Design review of a nanobody against a Leptospiraceae SRPBCC protein

The target is an SRPBCC domain-containing protein from a Leptospiraceae bacterium, and the sequence used may be just one domain of it.

Target sequence: MALLDRAKEEVRAEIYEVEVIRASVREVFEAMTNARIIDEWGAGPSRFQARPGGKFFLWDGEMFGMVCEVQAPVRIVYTLREHWWDPDWKDSMVCWTLKEVDRGTELTLSHSGLPGRKVREAHRDGWGEYFLGPMKAYLEYSRS

Starting nanobody (VHH): EVQLVESGGGLVQAGGSLRLSCVASGITLDDFESAWYRQPPGNERDWVATILGDKTFYADSVKGRFTVSRDNAKNTLYLQMNSLEPEDTATYYCWDNEYGIWGQGTLVTVSS

In silico complex, binder last:
């Protein structure tokens, strides 16, 4: 398999984050792709059609895109944009990979193709504050 | 043949109103993303408004004055423009995500 080298992904990605979440790979994947669960942990209102060509939005439409690739429960790739971006600009690309590790799931985010430095900085800060942090808390602490 | 056709532009005095229409043919407007953009004379294209599912978003410069909507029965996207200002003078374009296409534009001129 022509798997992307993590070192090469990190060098090419404008945002690269790794998080270990104390939940199974399937639970983490569902929390990222099931709109009911997304809404529960704090990235809703959402819609998410987790299939190639499927459309999605998060945070009531502030971020949205189209699913490119799904290898459930270990990989999902989608485009991502905000409503004010010019449609002729290339959408950014988000790749999530999930790997089972001793204490749960190693979740890797690679986000590339963001339009300019200010947008890139806002998204980097936003991923931690509004996505990864809340989802991890939900999966590790809000469930019995 | 897939087309988006804008209409409703024209000359209007400041403070006035116009309603733009964008009729889709050859496709059905989906309930995902459709948007209005505008290009002022001699300037770059600016985002105006987006409808995404049942949600609407507006540029700060038009918020409270413009309303985007969609009528599925007529396969038509609308932009209601109220309290028009000379700075709103532009060619207005609709855009639809499903096919990634633009309409031909309709000119709005707001005189002071």
């Amino acid at each position: 398999m022509a798997l992307l080298d993590r070192a090469k992904e990190e060098v090419r990605a404008e945002i690269y984050e790794v998080e270990v979440i104390r939940a199974s790979v399937r639970e983490v994947f569902e929390a990222m792709t099931n709109a009911r669960i997304i809404d529960e942990w704090g990235a809703g209102p959402s819609r998410f059609q987790a299939r190639p060509g499927g459309k999605f939005f998060l945070w009531d439409g502030e971020m949205f895109g189209m699913v490119c690739e799904v290898q459930a429960p270990v990989r999902i790739v989608y485009t991502l944009r905000e409503h004010w971006w010019d449609p002729d600009w290339k959408d950014s690309m988000v790749c999530w990979t999930l790997k089972e590790v001793d204490r749960g799931t190693e979740l890797t985010l690679s986000h590339s193709g963001l339009p300019g430095r200010k947008v890139r900085e806002a998204h980097r800060d936003g991923w931690g504050e509004y996505f990864l942090g809340p989802m991890k808390a939900y999966l590790e602490y809000s469930r019995s | 043949e897939v087309q988006l056709v804008e209409s409703g532009g024209g000359l209007v005095q400041a403070g006035g109103s116009l309603r733009l229409s964008c009729v889709a043919s050859g496709i059905t407007l989906d309930d995902f993303e459709s948007a209005w953009y505008r290009q002022p004379p001699g300037n770059e294209r600016d985002w105006v408004a987006t409808i995404l599912g049942d949600k609407t978003f507006y540029a700060d410069s038009v918020k409270g004055r413009f309303t985007v909507s969609r009528d599925n029965a007529k396969n038509t996207l609308y932009l209601q423009m109220n309290s028009l200002e000379p700075e709103d003078t532009a060619t207005y374009y609709c855009w639809d995500n499903e096919y990634g296409i633009w309409g031909q534009g309709t000119l709005v001129t707001v005189s002071s």

Numbering is sequential along each chain, with no antibody scheme applied. The site combines strand residues of the target, including Arg47, Lys55, Phe56, Phe57, Phe64 and Arg81, with loops at Asp60–Gly61 and His83–Asp88. Every structure and outcome here is computed, and none comes from an assay. The baseline is the best design so far, initially the starting nanobody.

Trial 1. In the p.Phe57Asn variant, predicted recognition of the target is poorer. The binder's Phe57, in CDR2, rests against target Gly61 and His83. Asparagine is smaller and polar, so this design may miss the ring's packing, but the variant has no reliable pose to confirm that. The baseline stands.

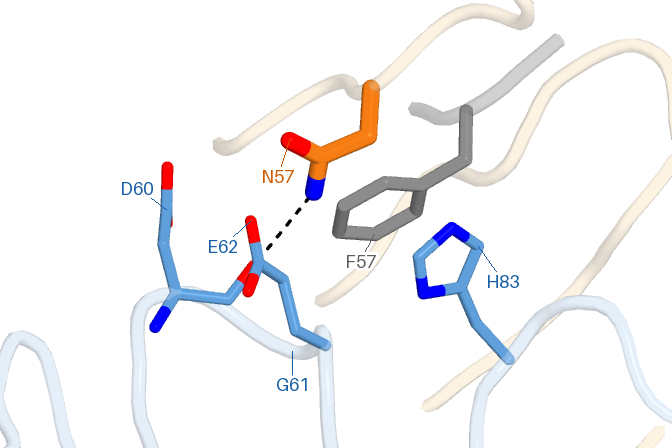
The p.Phe57Asn edit near target Asp60, Gly61 and His83, with the old side chain gray, the new one orange and target residues blue. Here and below, any dashes link polar atoms that lie close in one sampled model; a bond that most other predictions lack is treated as absent in the text.

Trial 2. Versus the baseline, p.Phe32Tyr is predicted to bind worse. The binder's Phe32, in CDR1, lies against target Arg47, Lys55, Phe56 and Phe64. Tyrosine adds only a hydroxyl, which may be awkward to accommodate in this design, though the modelled complex is too uncertain to tell. The edit is dropped.

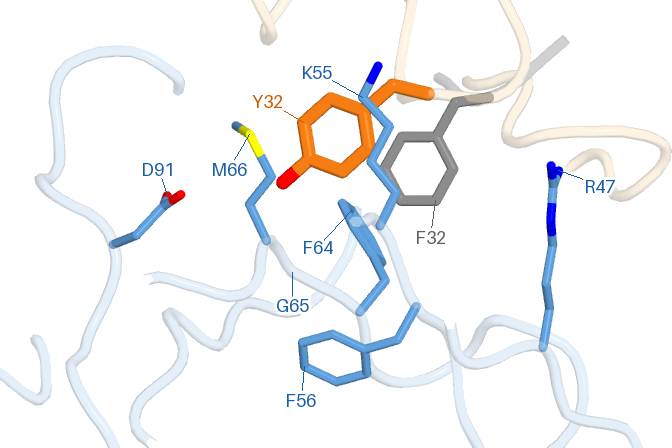
The p.Phe32Tyr edit with target Arg47, Lys55, Phe56 and Phe64.

Trial 3. The variant combining p.Glu33Asp, p.Thr50Pro and p.Lys55Arg has been compared with the baseline, and its predicted binding is worse. In the baseline, Glu33 of CDR1 touches target Phe64, while in CDR2 Thr50 touches target His83 and Lys55 forms a salt bridge with target Asp60. Aspartate shortens a side chain, proline constrains the backbone and arginine enlarges a positive group. No dependable pose emerges, and the loss cannot be assigned to one edit. None is kept.

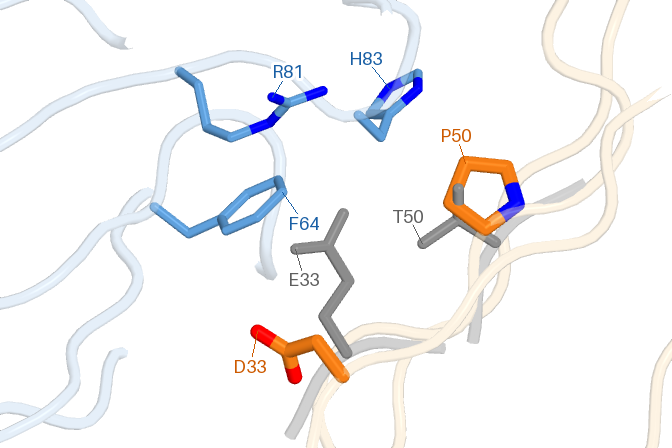
The p.Glu33Asp and p.Thr50Pro edits with target Phe64, Arg81 and His83, the variant laid onto the earlier design's pose.

Trial 4. In the p.Gly53Trp variant, predicted recognition is better. The binder's Gly53, in CDR2, has no lasting contact, whereas tryptophan spreads over target Arg47, Lys55, Phe56 and Phe57. An indole suits both aromatic neighbours and the long stems of basic side chains, so filling this vacant spot probably helps. The binder's Phe32 also trades target Arg47 and Phe56 for Gly65 and Met66. This variant becomes the baseline.

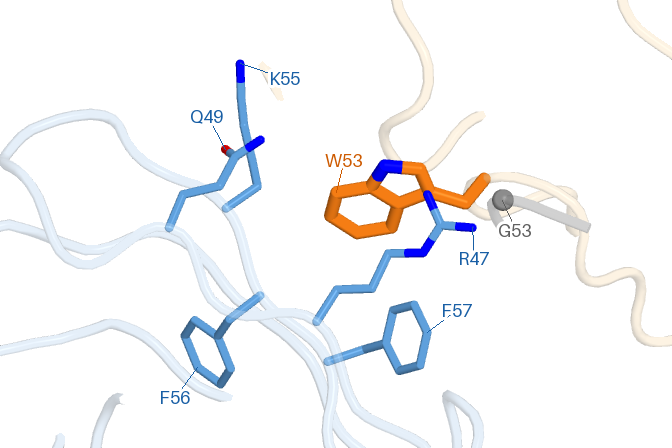
The p.Gly53Trp edit with target Arg47, Lys55, Phe56 and Phe57.

Trial 5. Versus the baseline, the combination of p.Leu52Phe, p.Asp54Asn and p.Phe57Leu is predicted to bind far worse. All are in CDR2, where Leu52 meets target Phe57, Gly61 and Phe64, Asp54 pairs with target Arg47, and the binder's Phe57 meets target Gly61 and His83. Added bulk, a lost charge or a lost ring could each contribute, and the variant cannot be placed with confidence. The baseline is unchanged.

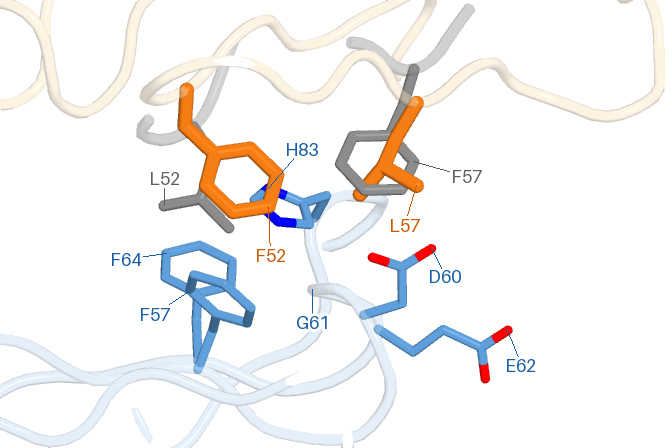
The p.Leu52Phe and p.Phe57Leu edits with target Phe57, Gly61, Phe64 and His83.

Trial 6. With p.Asp30Glu, p.Phe32Tyr and p.Trp53Gln together, computed binding is judged far worse than the baseline's. The edits lengthen the CDR1 acid that pairs with target Lys55, add a hydroxyl to the ring beside target Phe64, and remove the indole lying over target Arg47 and Phe57. All three positions touch target Lys55, so disturbing them together may be costly, but no trustworthy pose shows how. The set is discarded.

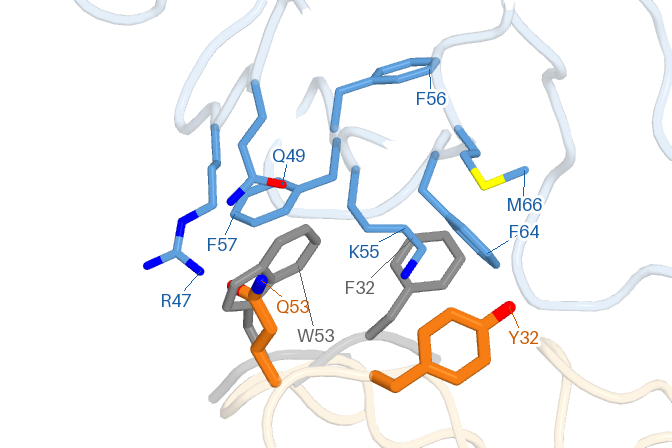
The p.Phe32Tyr and p.Trp53Gln edits with target Arg47, Lys55, Phe57 and Phe64.

Trial 7. In the p.Phe57Tyr variant, predicted recognition is essentially intact. The CDR2 ring still touches target Gly61 and His83 and now hydrogen-bonds to the backbone of target Asp60. Framework Tyr37 also gains a bond to the target's His83 backbone. The lack of a clear gain may reflect the cost of taking polar groups out of water. The baseline keeps phenylalanine.

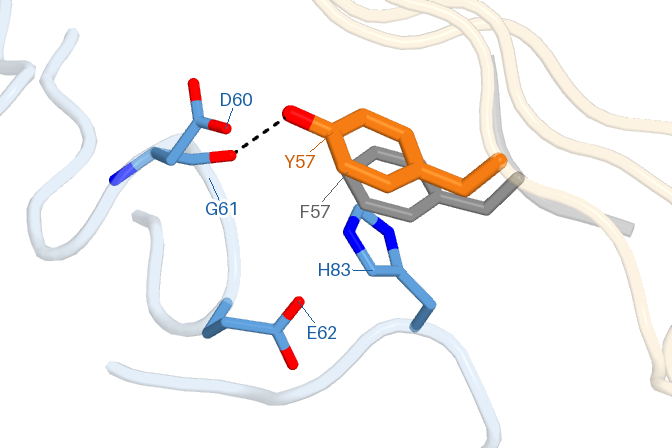
The p.Phe57Tyr edit with target Asp60, Gly61 and His83.

Trial 8. Versus the baseline, p.Trp53Asp is predicted to bind about equally well. The indole's broad packing gives way to a salt bridge with target Arg47. The binder's Phe32 loses target Gly65 and Met66, while its Trp102 settles against target Asp88. This basic, aromatic patch seems to accept either surface coverage or a complementary charge. Trp53 stays.

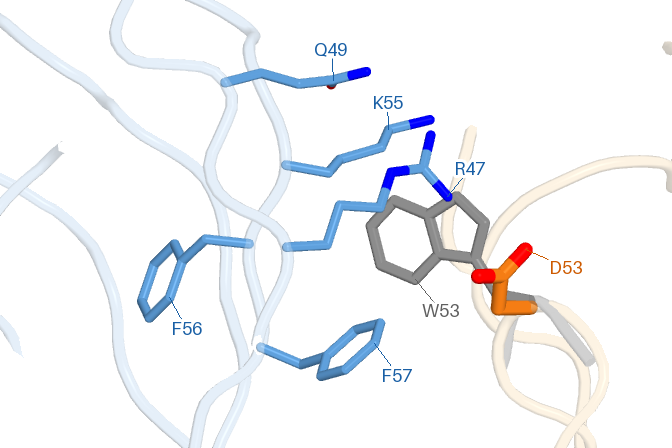
The p.Trp53Asp edit with target Arg47, Lys55, Phe56 and Phe57.

Trial 9. The variant carrying p.Asp30His, p.Phe32Leu and p.Lys55Tyr has been set against the baseline, and its predicted binding is far worse. It gives up the charges behind two salt bridges, binder Asp30 to target Lys55 and binder Lys55 to target Asp60, along with the CDR1 ring against target Phe64. The pose is unreliable, and the individual costs cannot be separated. These edits are dropped.

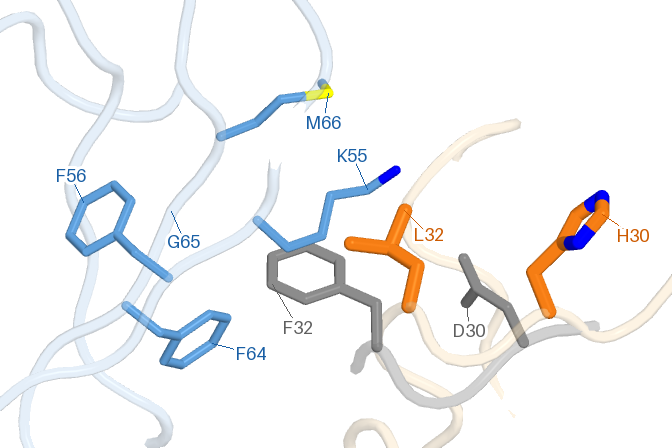
The p.Phe32Leu and p.Asp30His edits with target Lys55, Phe56 and Phe64.

Trial 10. In the p.Glu33Tyr variant, predicted recognition is far better. In the baseline, this CDR1 glutamate touches target Phe64 and forms a salt bridge with target Arg81. Tyrosine gives up the bridge and sets a ring against Phe64, plausibly a better partner for that hydrophobic surface than an acid. The binder's Tyr37 and Thr50 gain hydrogen bonds to target His83, and Tyr37 another to Arg81, which may contribute, although binder Glu98 loses its bridge to target Lys55. This variant becomes the baseline.

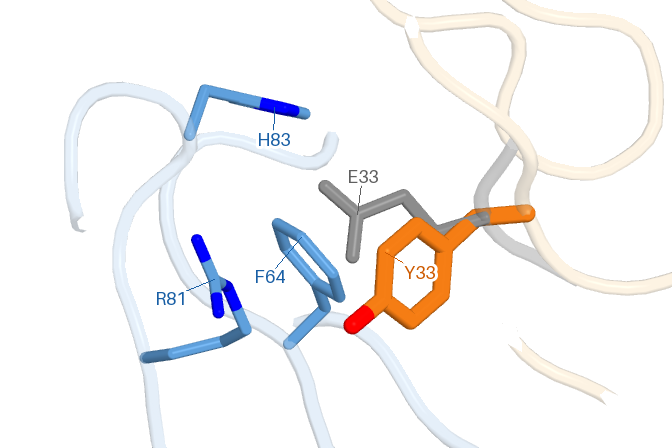
The p.Glu33Tyr edit with target Phe64, Arg81 and His83.

Trial 11. Versus the baseline, the combination of p.Leu52Val, p.Lys55Ala and p.Phe57Asn is predicted to bind better. All three shrink CDR2 side chains. Val52 still meets target Phe57 and Phe64, and Ala55 touches target Phe57 and Asp60 without the old salt bridge. Asn57 retains target His83 and hydrogen-bonds to the target's Asp60 backbone. The binder's Trp47 and Thr50 gain bonds to the His83 backbone, while Tyr37 loses its bonds there and to Arg81. A slimmer loop may seat more easily, but no edit earns the credit alone. Since p.Phe57Asn lost ground in trial 1, its effect appears to depend on its surroundings. All three enter the baseline.

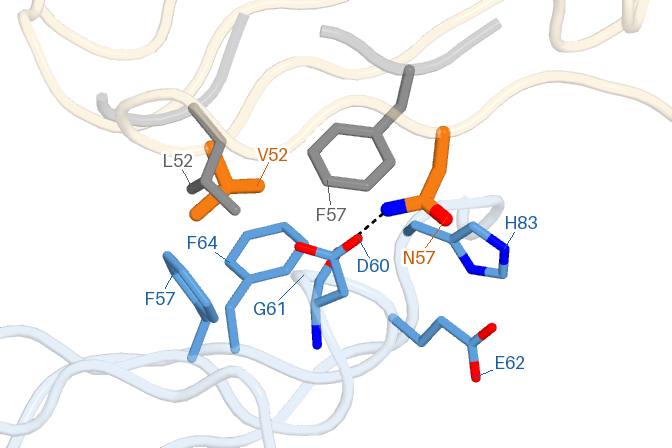
The p.Phe57Asn and p.Leu52Val edits with target Phe57, Asp60, Phe64 and His83.

Trial 12. With p.Phe32Met, p.Tyr33Phe and p.Asn57Val together, computed binding is judged far worse than the baseline's. Met32 only grazes target Lys55, and Phe33 takes over the former Phe32 contacts with target Lys55, Phe56 and Phe64, leaving Arg81. Val57 touches target Gly61 and His83 but cannot make asparagine's hydrogen bond. Framework Trp102 also loses target Asp88. A few new contacts appear elsewhere, yet one CDR1 ring seems a poor substitute for two, although the edits are not tested separately. The baseline stands.

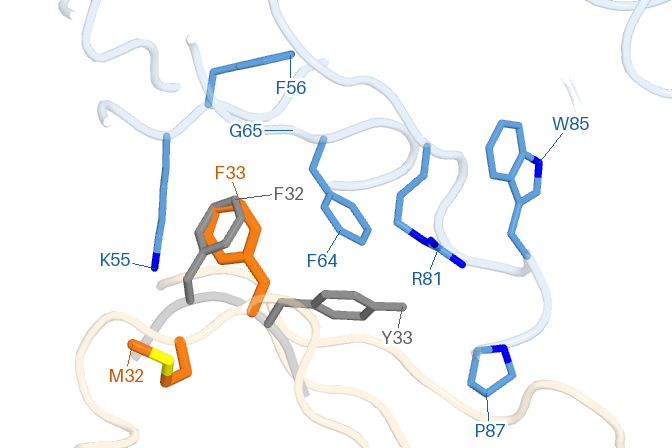
The p.Tyr33Phe and p.Phe32Met edits with target Lys55, Phe56, Phe64 and Arg81.

Trial 13. In the p.Phe32Tyr variant, predicted recognition is about the same as the baseline's. The CDR1 ring keeps target Lys55 and Phe64, and the residue now hydrogen-bonds to the backbone of target Phe56 and Gly65. The same edit fared worse in trial 2, so the intervening edits may let the hydroxyl find partners. With no clear gain, Phe32 stays.

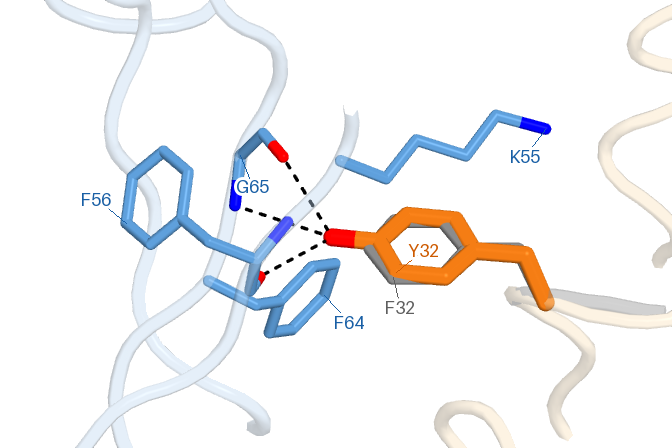
The p.Phe32Tyr edit with target Lys55, Phe56, Phe64 and Gly65.

Trial 14. Versus the baseline, p.Tyr33Met is predicted to bind worse. In this baseline, Tyr33 lies against both target Phe64 and Arg81. Methionine keeps only Phe64, and binder Trp102 loses its packing on target Asp88. Hydrophobicity alone seems insufficient here, perhaps because a flexible chain cannot match a ring's flat face. The edit is dropped.

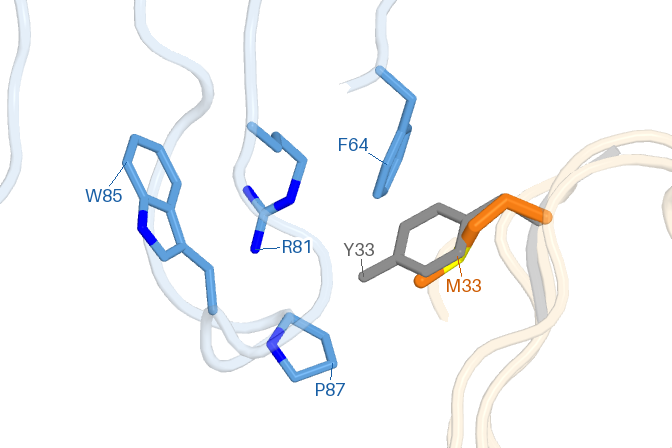
The p.Tyr33Met edit with target Phe64 and Arg81.

Trial 15. The p.Tyr33Arg variant has been compared with the baseline, and its predicted binding is worse. Arginine still reaches target Phe64 but brings a positive charge close to target Arg81, where repulsion is likely. Binder Thr50 also loses its packing against target His83. Tyr33 is retained.

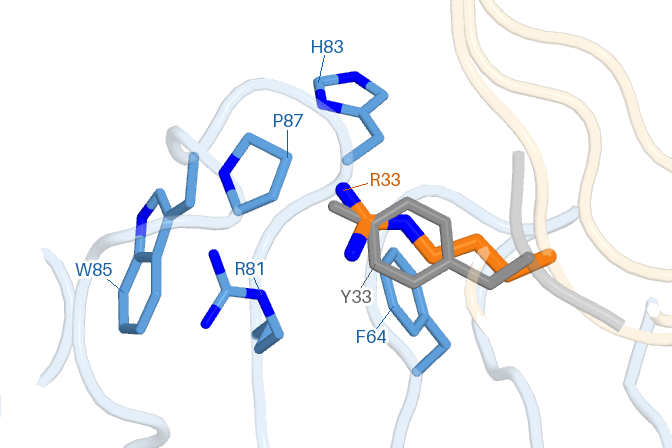
The p.Tyr33Arg edit with target Phe64, Arg81 and His83.

The best design overall is the trial 11 variant, carrying p.Glu33Tyr, p.Leu52Val, p.Gly53Trp, p.Lys55Ala and p.Phe57Asn. It is predicted to bind far better than the start, and its modelled interface is confident.

Final sequence: EVQLVESGGGLVQAGGSLRLSCVASGITLDDFYSAWYRQPPGNERDWVATIVWDATNYADSVKGRFTVSRDNAKNTLYLQMNSLEPEDTATYYCWDNEYGIWGQGTLVTVSS

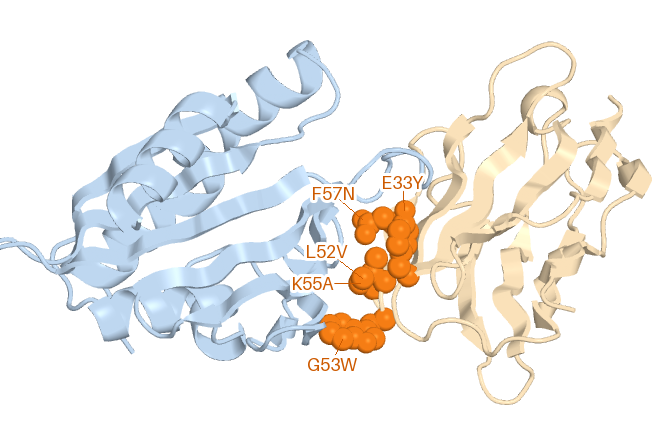
The whole final complex, with the target pale blue, the binder pale orange and side chains that differ from the start shown as orange spheres.

Against this target, the predictions favor aromatic coverage of the strands. Binder position 33 prefers tyrosine against target Phe64 and Arg81 over glutamate, methionine or arginine. Position 32 suits phenylalanine, with tyrosine tolerated only in the later design. Position 53 does better with tryptophan than glycine, and aspartate paired with target Arg47 does about as well where tried. Compact Val52, Ala55 and Asn57 are favored as a set near target Phe57, Asp60 and His83.

The modelled interface also rests on binder Asp30 pairing with target Lys55, and on Thr50, Trp95 and framework Tyr37, Arg45, Trp47 and Trp102 holding the target's His83–Asp88 loop. None of these is edited alone, so their individual worth is unknown. The predictions argue against a positive charge beside target Arg81, against stripping rings from CDR1, and against assuming that an added hydrogen bond brings a gain or that an edit behaves alike in every design.